# Substitutions in a nanobody against a BlaI/MecI/CopY family regulator

The target was a BlaI/MecI/CopY family transcriptional regulator from Gemmiger formicilis.

Target sequence: MGITENSLRMTLSENSVMQVLWNAKEPMTSRQIVEAVQAAGQATWEPRSVFVLLNKLMKKKLVHVVGYANVGGSIARRFEPTMTKAEYLAFVVMDELSEEELPEFLESFSKKENPIAS

Starting nanobody, numbered sequentially along the chain: EVQLVESGGGLVQAGGSLRLSCAASGSIADAFVVGWYRQAPGKQRVVVASINSFGYIKYSNSVKGRFTISRDNAKNTVYLQMNSLKPEDTAVYYCWLLLRGFDYYWGQGTQVTVSS

Predicted complex (target, then binder):
């Protein structure tokens, strides 16, 4: 059993949270996340479940707390993604590819002016 | 632009150890993923180890348990500790990095030769 976990799989509910976080212009409180998911028509879960979803995403290291805000006299955590959506998808692809396929994938990001024997 | 320079390769008898280093000319704190690949004569390149910005590490099955990748962000250096070396580990070893923003760089390589 390796220590490297395949923790990148997300449930539909977790993905709805990540989509609003990736689209956000700044870190969001849990209330803001619930409102954004509802506004996007993706609220398939009770608003209270946002805390369970955020905790699962933080355990997966996809979300982290980056600050706090005063909301109605209370302190609320502010959340943001640990990586961009593009970074997440690239990491998922790299995890799926074989050790022989990876060098070719990585080279697709090289600058066009690098001379490579074709 | 980042330049990578590998060092630490050489000739070693089977069962021996080597530690490869990869010095980067720029900050590796921006690296999304860093790693090593190797290419033996007449063979295709294979990635042997990688570590991402969150500390997730992946090894090829052929080196798991024998090789250890690490990074030192303060020194802008990536390491590959290679233990229990076998003749089939003979290859040119290259470090590589993929930066945030998806700029990819690799080094000139360092030869590792494992004699029986």
């Amino acid at each position: 059993m390796g220590i490297t976990e395949n923790s990148l799989r997300m449930t539909l509910s977790e993905n709805s949270v990540m989509q609003v976080l990736w689209n956000a212009k700044e870190p969001m409180t849990s209330r803001q996340i619930v409102e954004a998911v509802q506004a996007a028509g993706q609220a398939t879960w009770e608003p209270r479940s946002v805390f369970v979803l955020l905790n699962k995403l933080m355990k997966k290291k996809l979300v982290h707390v980056v600050g706090y805000a005063n909301v109605g006299g209370s302190i609320a955590r502010r959340f943001e993604p640990t990586m961009t959506k593009a970074e997440y998808l690239a990491f998922v692809v790299m995890d799926e590819l074989s050790e022989e396929e990876l060098p070719e994938f990585l080279e697709s990001f090289s600058k066009k002016e690098n001379p490579i024997a074709s | 632009e980042v330049q990578l320079v590998e060092s630490g390769g050489g000739l070693v008898q089977a069962g021996g150890s080597l530690r490869l280093s990869c010095a980067a000319s720029g900050s590796i704190a921006d690296a999304f993923v860093v790693g090593w690949y190797r290419q033996a004569p007449g063979k295709q390149r294979v990635v042997v180890a990688s570590i991402n910005s969150f500390g997730y590490i992946k090894y090829s099955n052929s080196v798991k348990g024998r090789f250890t990748i690490s990074r030192d962000n303060a020194k802008n250096t990536v390491y590959l500790q290679m233990n229990s070396l076998k003749p089939e580990d003979t290859a040119v070893y290259y470090c590589w990095l993929l930066l945030r923003g998806f700029d990819y760089y690799w080094g000139q390589g360092t030869q590792v030769t494992v004699s029986s």

All structures and binding effects described here were computed rather than measured.

## CDR3 and its neighbouring loops

In step 1, the predicted effect of p.Phe54Asp + p.Arg100Tyr + p.Phe102Met was much weaker binding. Binder Phe54 had rested on target Thr82 and Met83, while binder Arg100 had formed a salt bridge with target Glu87 and a hydrogen bond to the target's Thr82 backbone. Binder Phe102 had covered a helical patch of target Ala86, Glu87, Ala90 and Phe109. The variant could not be placed reliably, so lost packing and charge pairing were only plausible causes. The starting nanobody remained the parent sequence.

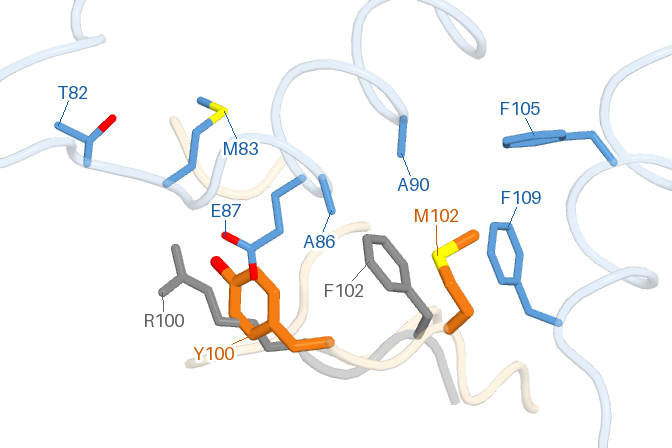
Substitutions p.Phe102Met and p.Arg100Tyr are overlaid on the parent pose near target Thr82, Glu87 and Phe109, with old side chains gray, new ones orange and target residues blue. Throughout, dashed lines are the polar contacts of just the one model drawn; a bond that most other predictions lack is treated as absent in the text.

In step 2, p.Ile57Ser + p.Arg100Ala + p.Tyr104Trp sharply reduced predicted binding. Binder Ile57 had made no steady contact, whereas Tyr104 had lain against target Leu106, Glu107 and Phe109. Alanine could not sustain the arginine's salt bridge, and tryptophan may have been too bulky, but no dependable pose emerged to distinguish these explanations.

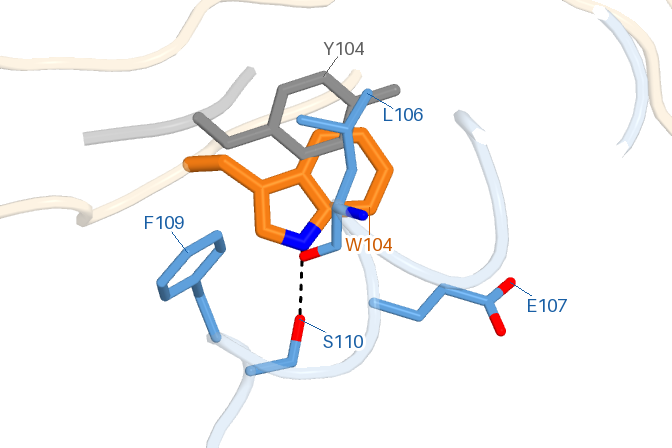
Substitution p.Tyr104Trp is shown with target Leu106, Glu107, Phe109 and Ser110.

For the p.Phe32Leu + p.Leu98Phe + p.Phe102Val variant in step 3, computed binding strength shrank greatly. Binder Phe32 had contacted target Glu87, Ala90 and Phe91, and binder Leu98 and Phe102 had shared target Phe109. All the replacements were hydrophobic, which suggested a problem of shape, although their positions were uncertain.

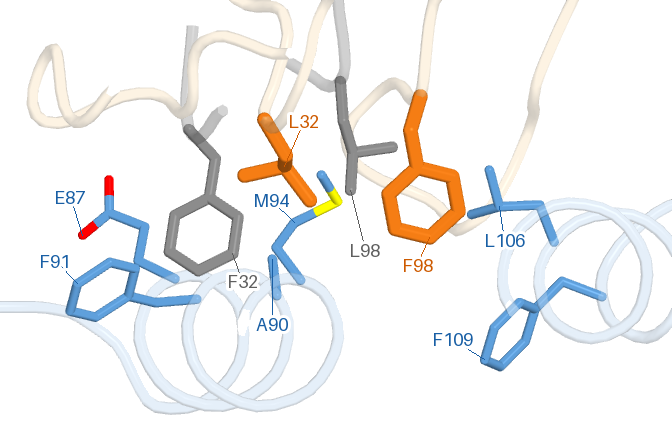
Substitutions p.Phe32Leu and p.Leu98Phe are shown with target Glu87, Ala90, Phe91 and Phe109.

Following p.Ile57Thr + p.Phe102Leu + p.Tyr104Arg in step 4, the nanobody was expected to bind far less tightly than the parent sequence. Its aromatic rings at 102 and 104, both formerly against target Phe109, gave way to a smaller aliphatic side chain and a charged one. Arginine may have suited this partly nonpolar surface poorly, but the binding mode was unresolved.

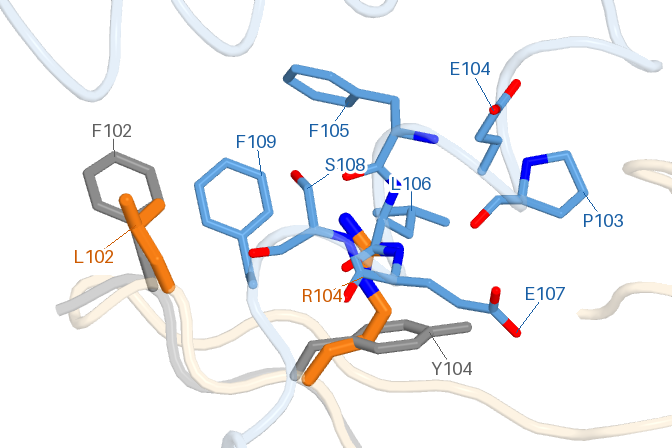
Substitutions p.Tyr104Arg and p.Phe102Leu are overlaid on the parent pose near target Leu106, Glu107 and Phe109.

## The region around target Lys111, Phe109 and Phe91

In step 5, p.Asp103Gly was predicted to reduce affinity greatly compared with the parent sequence. Binder Asp103 had formed a salt bridge with target Lys111, and this substitution alone left the complex without a reliable arrangement. Loss of the carboxylate was a likely cause, although glycine could also have made CDR3 too flexible.

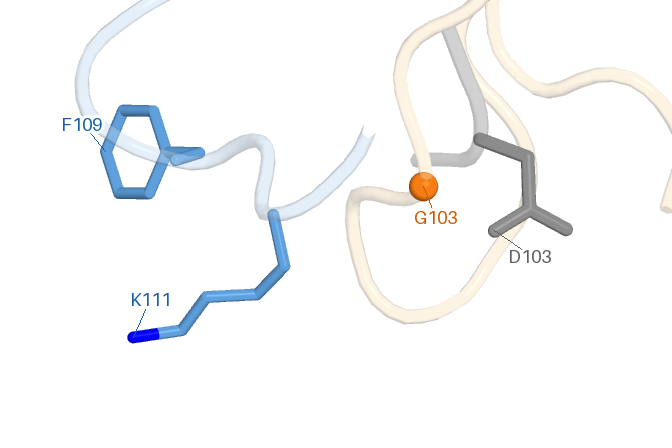
Substitution p.Asp103Gly is shown with target Phe109 and Lys111.

The binder bearing p.Phe32Trp + p.Phe102Thr + p.Asp103Tyr, in step 6, was predicted to underperform the parent sequence by a wide margin. Of the binder rings that had met target Glu87 and Ala90, one was enlarged and the other replaced by a small polar group. The charge facing target Lys111 also disappeared. No trustworthy new contacts were obtained, and any of these changes could have contributed.

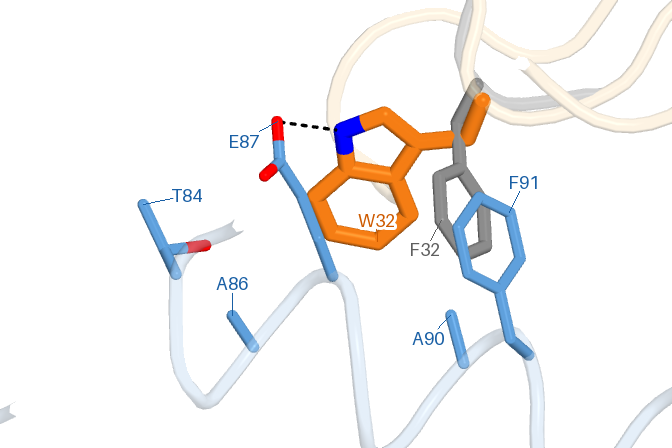
Substitution p.Phe32Trp is shown with target Glu87, Ala90 and Phe91.

In step 7, the expected effect of p.Asn52Arg + p.Tyr56Phe + p.Tyr104His was a large loss of binding. Binder Asn52 had touched target Phe91, while binder Tyr56 had leaned on target Lys61 and hydrogen-bonded to the backbone of target Lys60. Phenylalanine lacked the hydroxyl for that bond, arginine added bulk and charge, and histidine offered less packing surface. The variant's own contacts could not be assigned.

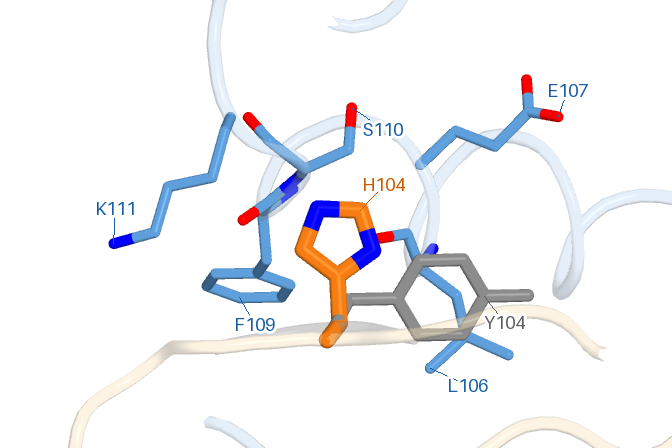
Substitution p.Tyr104His is overlaid on the parent pose near target Leu106, Glu107 and Phe109.

In step 8, p.Phe102Gly + p.Asp103Ala + p.Tyr104Leu severely reduced modelled binding. This stretch of CDR3 lost its rings against target Phe109 together with its charge opposite target Lys111. The pose was poorly defined, perhaps because too little remained to anchor the loop.

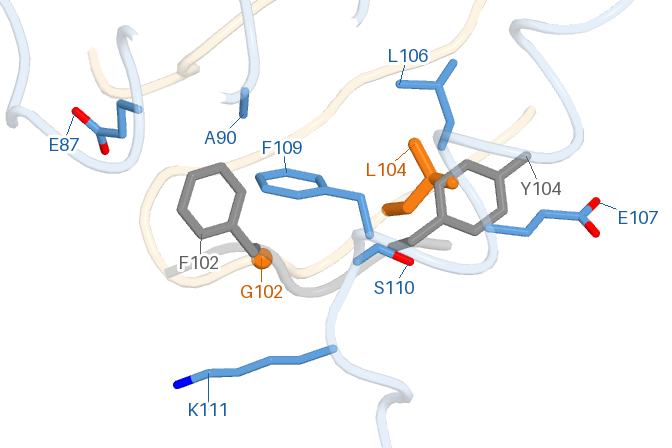
Substitutions p.Tyr104Leu and p.Phe102Gly are shown with target Glu87, Ala90, Leu106 and Phe109.

For the p.Val33Gly + p.Ile57Met + p.Phe102His variant in step 9, predicted binding strength fell steeply. Glycine removed the side chain that had met target Met94, and histidine introduced polarity where binder Phe102 had covered target Ala86 and Ala90. Either could have weakened hydrophobic packing, although the modelled complex was too uncertain to show this.

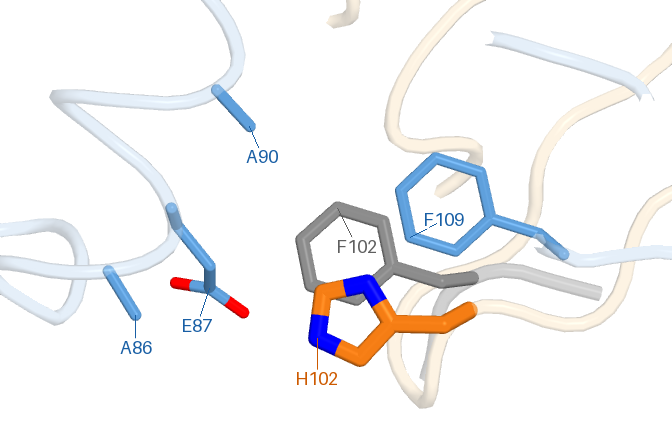
Substitution p.Phe102His is shown with target Ala86, Glu87, Ala90 and Phe109.

## CDR2 beside target Met94 and Asp95

Following p.Lys58Asn in step 10, the nanobody was expected to bind much less tightly. Binder Lys58 had hydrogen-bonded to the backbone of target Met94 and Asp95. Asparagine can also donate hydrogen bonds, but it is shorter and neutral, so lost reach or charge may have explained why the variant found no settled position.

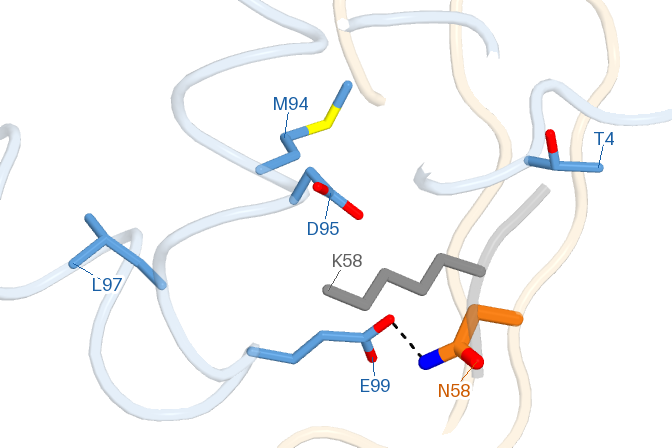
Substitution p.Lys58Asn is shown with target Met94, Asp95 and Leu97.

In step 11, p.Val33Trp + p.Lys58Met + p.Asp103Tyr was predicted to lower affinity far below that of the parent sequence. Methionine kept much of lysine's length without its amino group, tyrosine removed the charge paired with target Lys111, and tryptophan may have crowded target Met94. These effects could not be separated, and no credible pose was found.

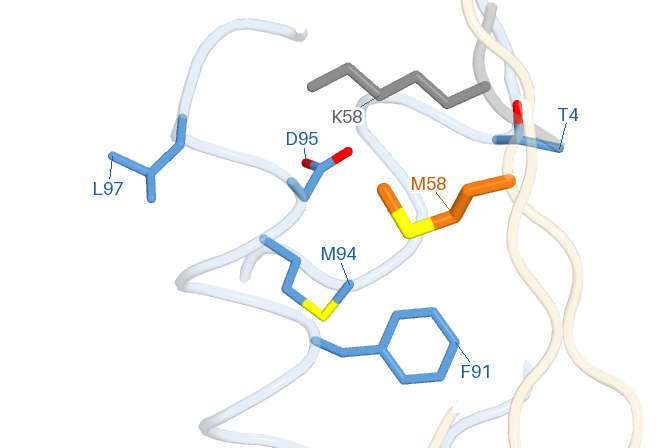
Substitution p.Lys58Met is shown with target Phe91, Met94 and Asp95.

## The patch at target Ala86 and Ala90

The binder bearing p.Asn52Gly + p.Tyr56Ser + p.Phe102Trp, in step 12, underperformed the parent sequence in the predictions. Binder Gly52 and Ser56 only grazed target Phe91, and the tyrosine's contacts with target Lys60 and Lys61 were gone. Binder Trp102 still met target Ala86, Ala90 and Phe109, but not Glu87. Elsewhere, binder Gln44 lost its packing against target Glu100, and binder Arg100 lost its hydrogen bond to target Thr82. The decline plausibly reflected these scattered losses together.

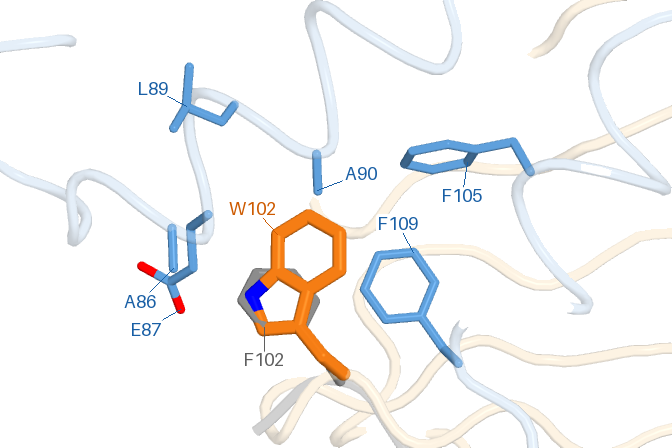
Substitution p.Phe102Trp is shown with target Ala86, Glu87, Ala90 and Phe109.

In step 13, the predicted effect of p.Phe102Leu alone was stronger binding, and this variant became the parent sequence. Leucine retained the contacts with target Ala86, Glu87, Ala90 and Phe109. Binder Phe32 now reached target Met83, and the backbone of binder Gly101 gained a hydrogen bond to target Glu87, although binder Lys58 lost its bond to target Met94. The smaller side chain may have let nearby residues settle closer. The loss in step 4 therefore probably depended on the accompanying substitutions.

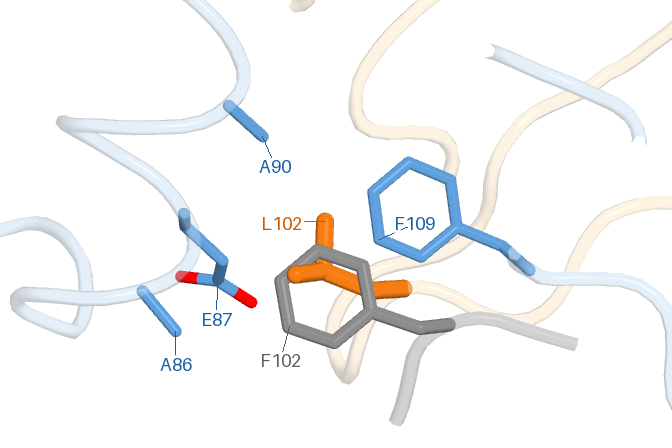
Substitution p.Phe102Leu is shown with target Ala86, Glu87, Ala90 and Phe109.

## CDR2 and the residues flanking binder position 102

In step 14, p.Ile57Thr + p.Gly101Ser + p.Tyr104Leu greatly reduced predicted binding relative to the new parent sequence. Binder Ile57 had merely brushed target Glu5, whereas binder Tyr104 had spanned target Leu106, Glu107, Phe109 and Ser110. Leucine may have covered that surface poorly, and serine may have disfavoured the backbone shape that let binder Gly101 bond to target Glu87. The variant's geometry remained uncertain.

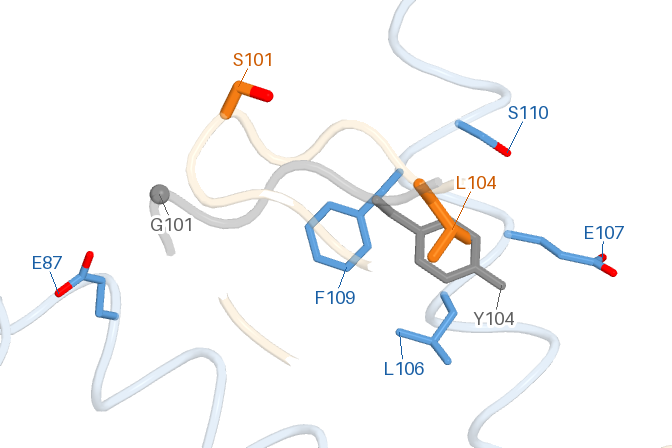
Substitutions p.Tyr104Leu and p.Gly101Ser are shown with target Glu87, Leu106, Glu107 and Phe109.

For the p.Lys58His + p.Tyr59Ser + p.Asp103Trp variant in step 15, computed binding strength dropped sharply. In the parent sequence, binder Lys58 had only skimmed the target and Tyr59 had made no persistent contact. Removal of the salt bridge to target Lys111 was thus a natural suspect, consistent with step 5, although it was not isolated and no reliable complex emerged.

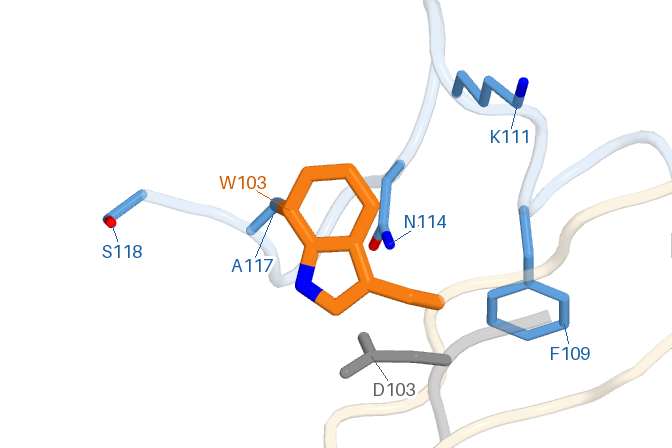
Substitution p.Asp103Trp is shown with target Phe109, Lys111 and Asn114.

Following p.Leu102Gln + p.Asp103Glu + p.Tyr104Val in step 16, the nanobody was expected to bind far less tightly. Glutamine brought a polar amide to the position facing target Ala86 and Ala90, and valine removed the ring beside target Leu106. Glutamate preserved the negative charge on a longer side chain, but in this combination that was insufficient to maintain a defined pose.

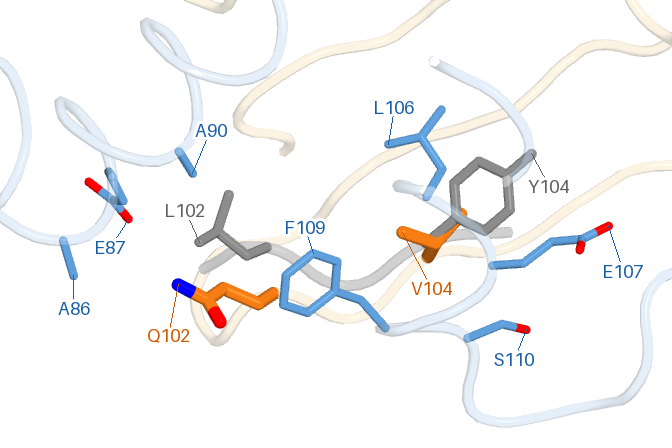
Substitutions p.Tyr104Val and p.Leu102Gln are shown with target Ala86, Ala90, Leu106 and Phe109.

In step 17, p.Asn52Thr + p.Ser53Asp + p.Tyr104Phe was predicted to enhance affinity over the parent sequence and was carried forward. Binder Thr52 kept the contact with target Phe91, while binder Asp53, like the serine before it, had no steady partner. Binder Phe104 preserved the tyrosine's packing and added a backbone-to-backbone hydrogen bond with target Phe109. Binder Tyr37 gained packing against target Pro103 and Glu107 and a hydrogen bond to the latter. Removing the hydroxyl at 104 may have allowed a closer fit, but no substitution could be credited individually.

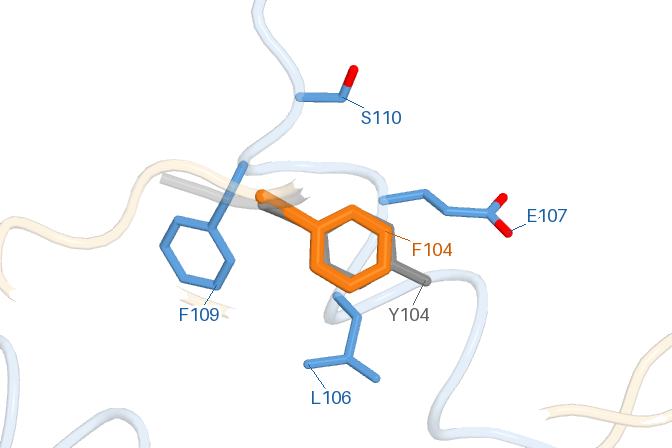
Substitution p.Tyr104Phe is shown with target Leu106, Glu107, Phe109 and Ser110.

## The interface as a whole

The best design overall carried p.Asn52Thr + p.Ser53Asp + p.Phe102Leu + p.Tyr104Phe. It was predicted to bind far better than the starting nanobody, with a confidently modelled interface.

Final sequence: EVQLVESGGGLVQAGGSLRLSCAASGSIADAFVVGWYRQAPGKQRVVVASITDFGYIKYSNSVKGRFTISRDNAKNTVYLQMNSLKPEDTAVYYCWLLLRGLDFYWGQGTQVTVSS

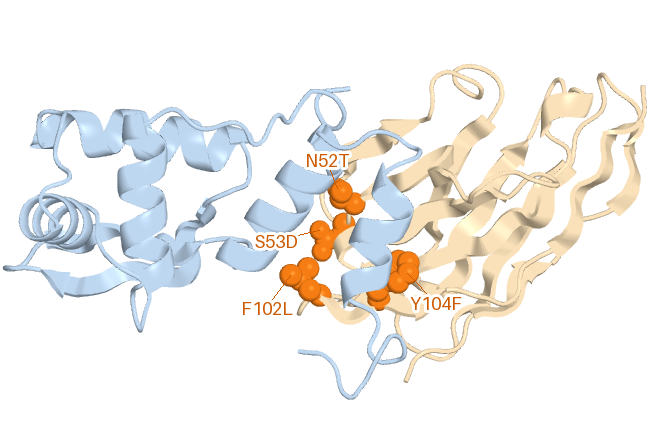
The final complex is shown with the target pale blue, the binder pale orange and the side chains that differ from the start as orange spheres.

The predictions favoured a binder that covered the target's helices with well-fitted hydrophobic side chains. At binder position 102, leucine was preferred to phenylalanine against target Ala86, Glu87, Ala90 and Phe109. At binder position 104, the favoured designs held phenylalanine or tyrosine. Binder Phe32, Thr52, Phe54 and Tyr56 gathered around target Phe91, while the binder's framework, including Tyr37 and Gln44 to Val47, engaged the target between Glu99 and Glu107.

Among the binder's polar contacts, the clearest support was for keeping acidic Asp103 opposite target Lys111 and long, basic Lys58 near the backbone of target Asp95, since a single substitution at either was predicted to be very costly in the starting design. Binder Arg100 and Gly101 both engaged target Glu87, but were changed only in combinations. With the same caveat, the predictions argued against very small, polar or oversized residues at binder position 102, and against charged, aliphatic or other ring types at 104.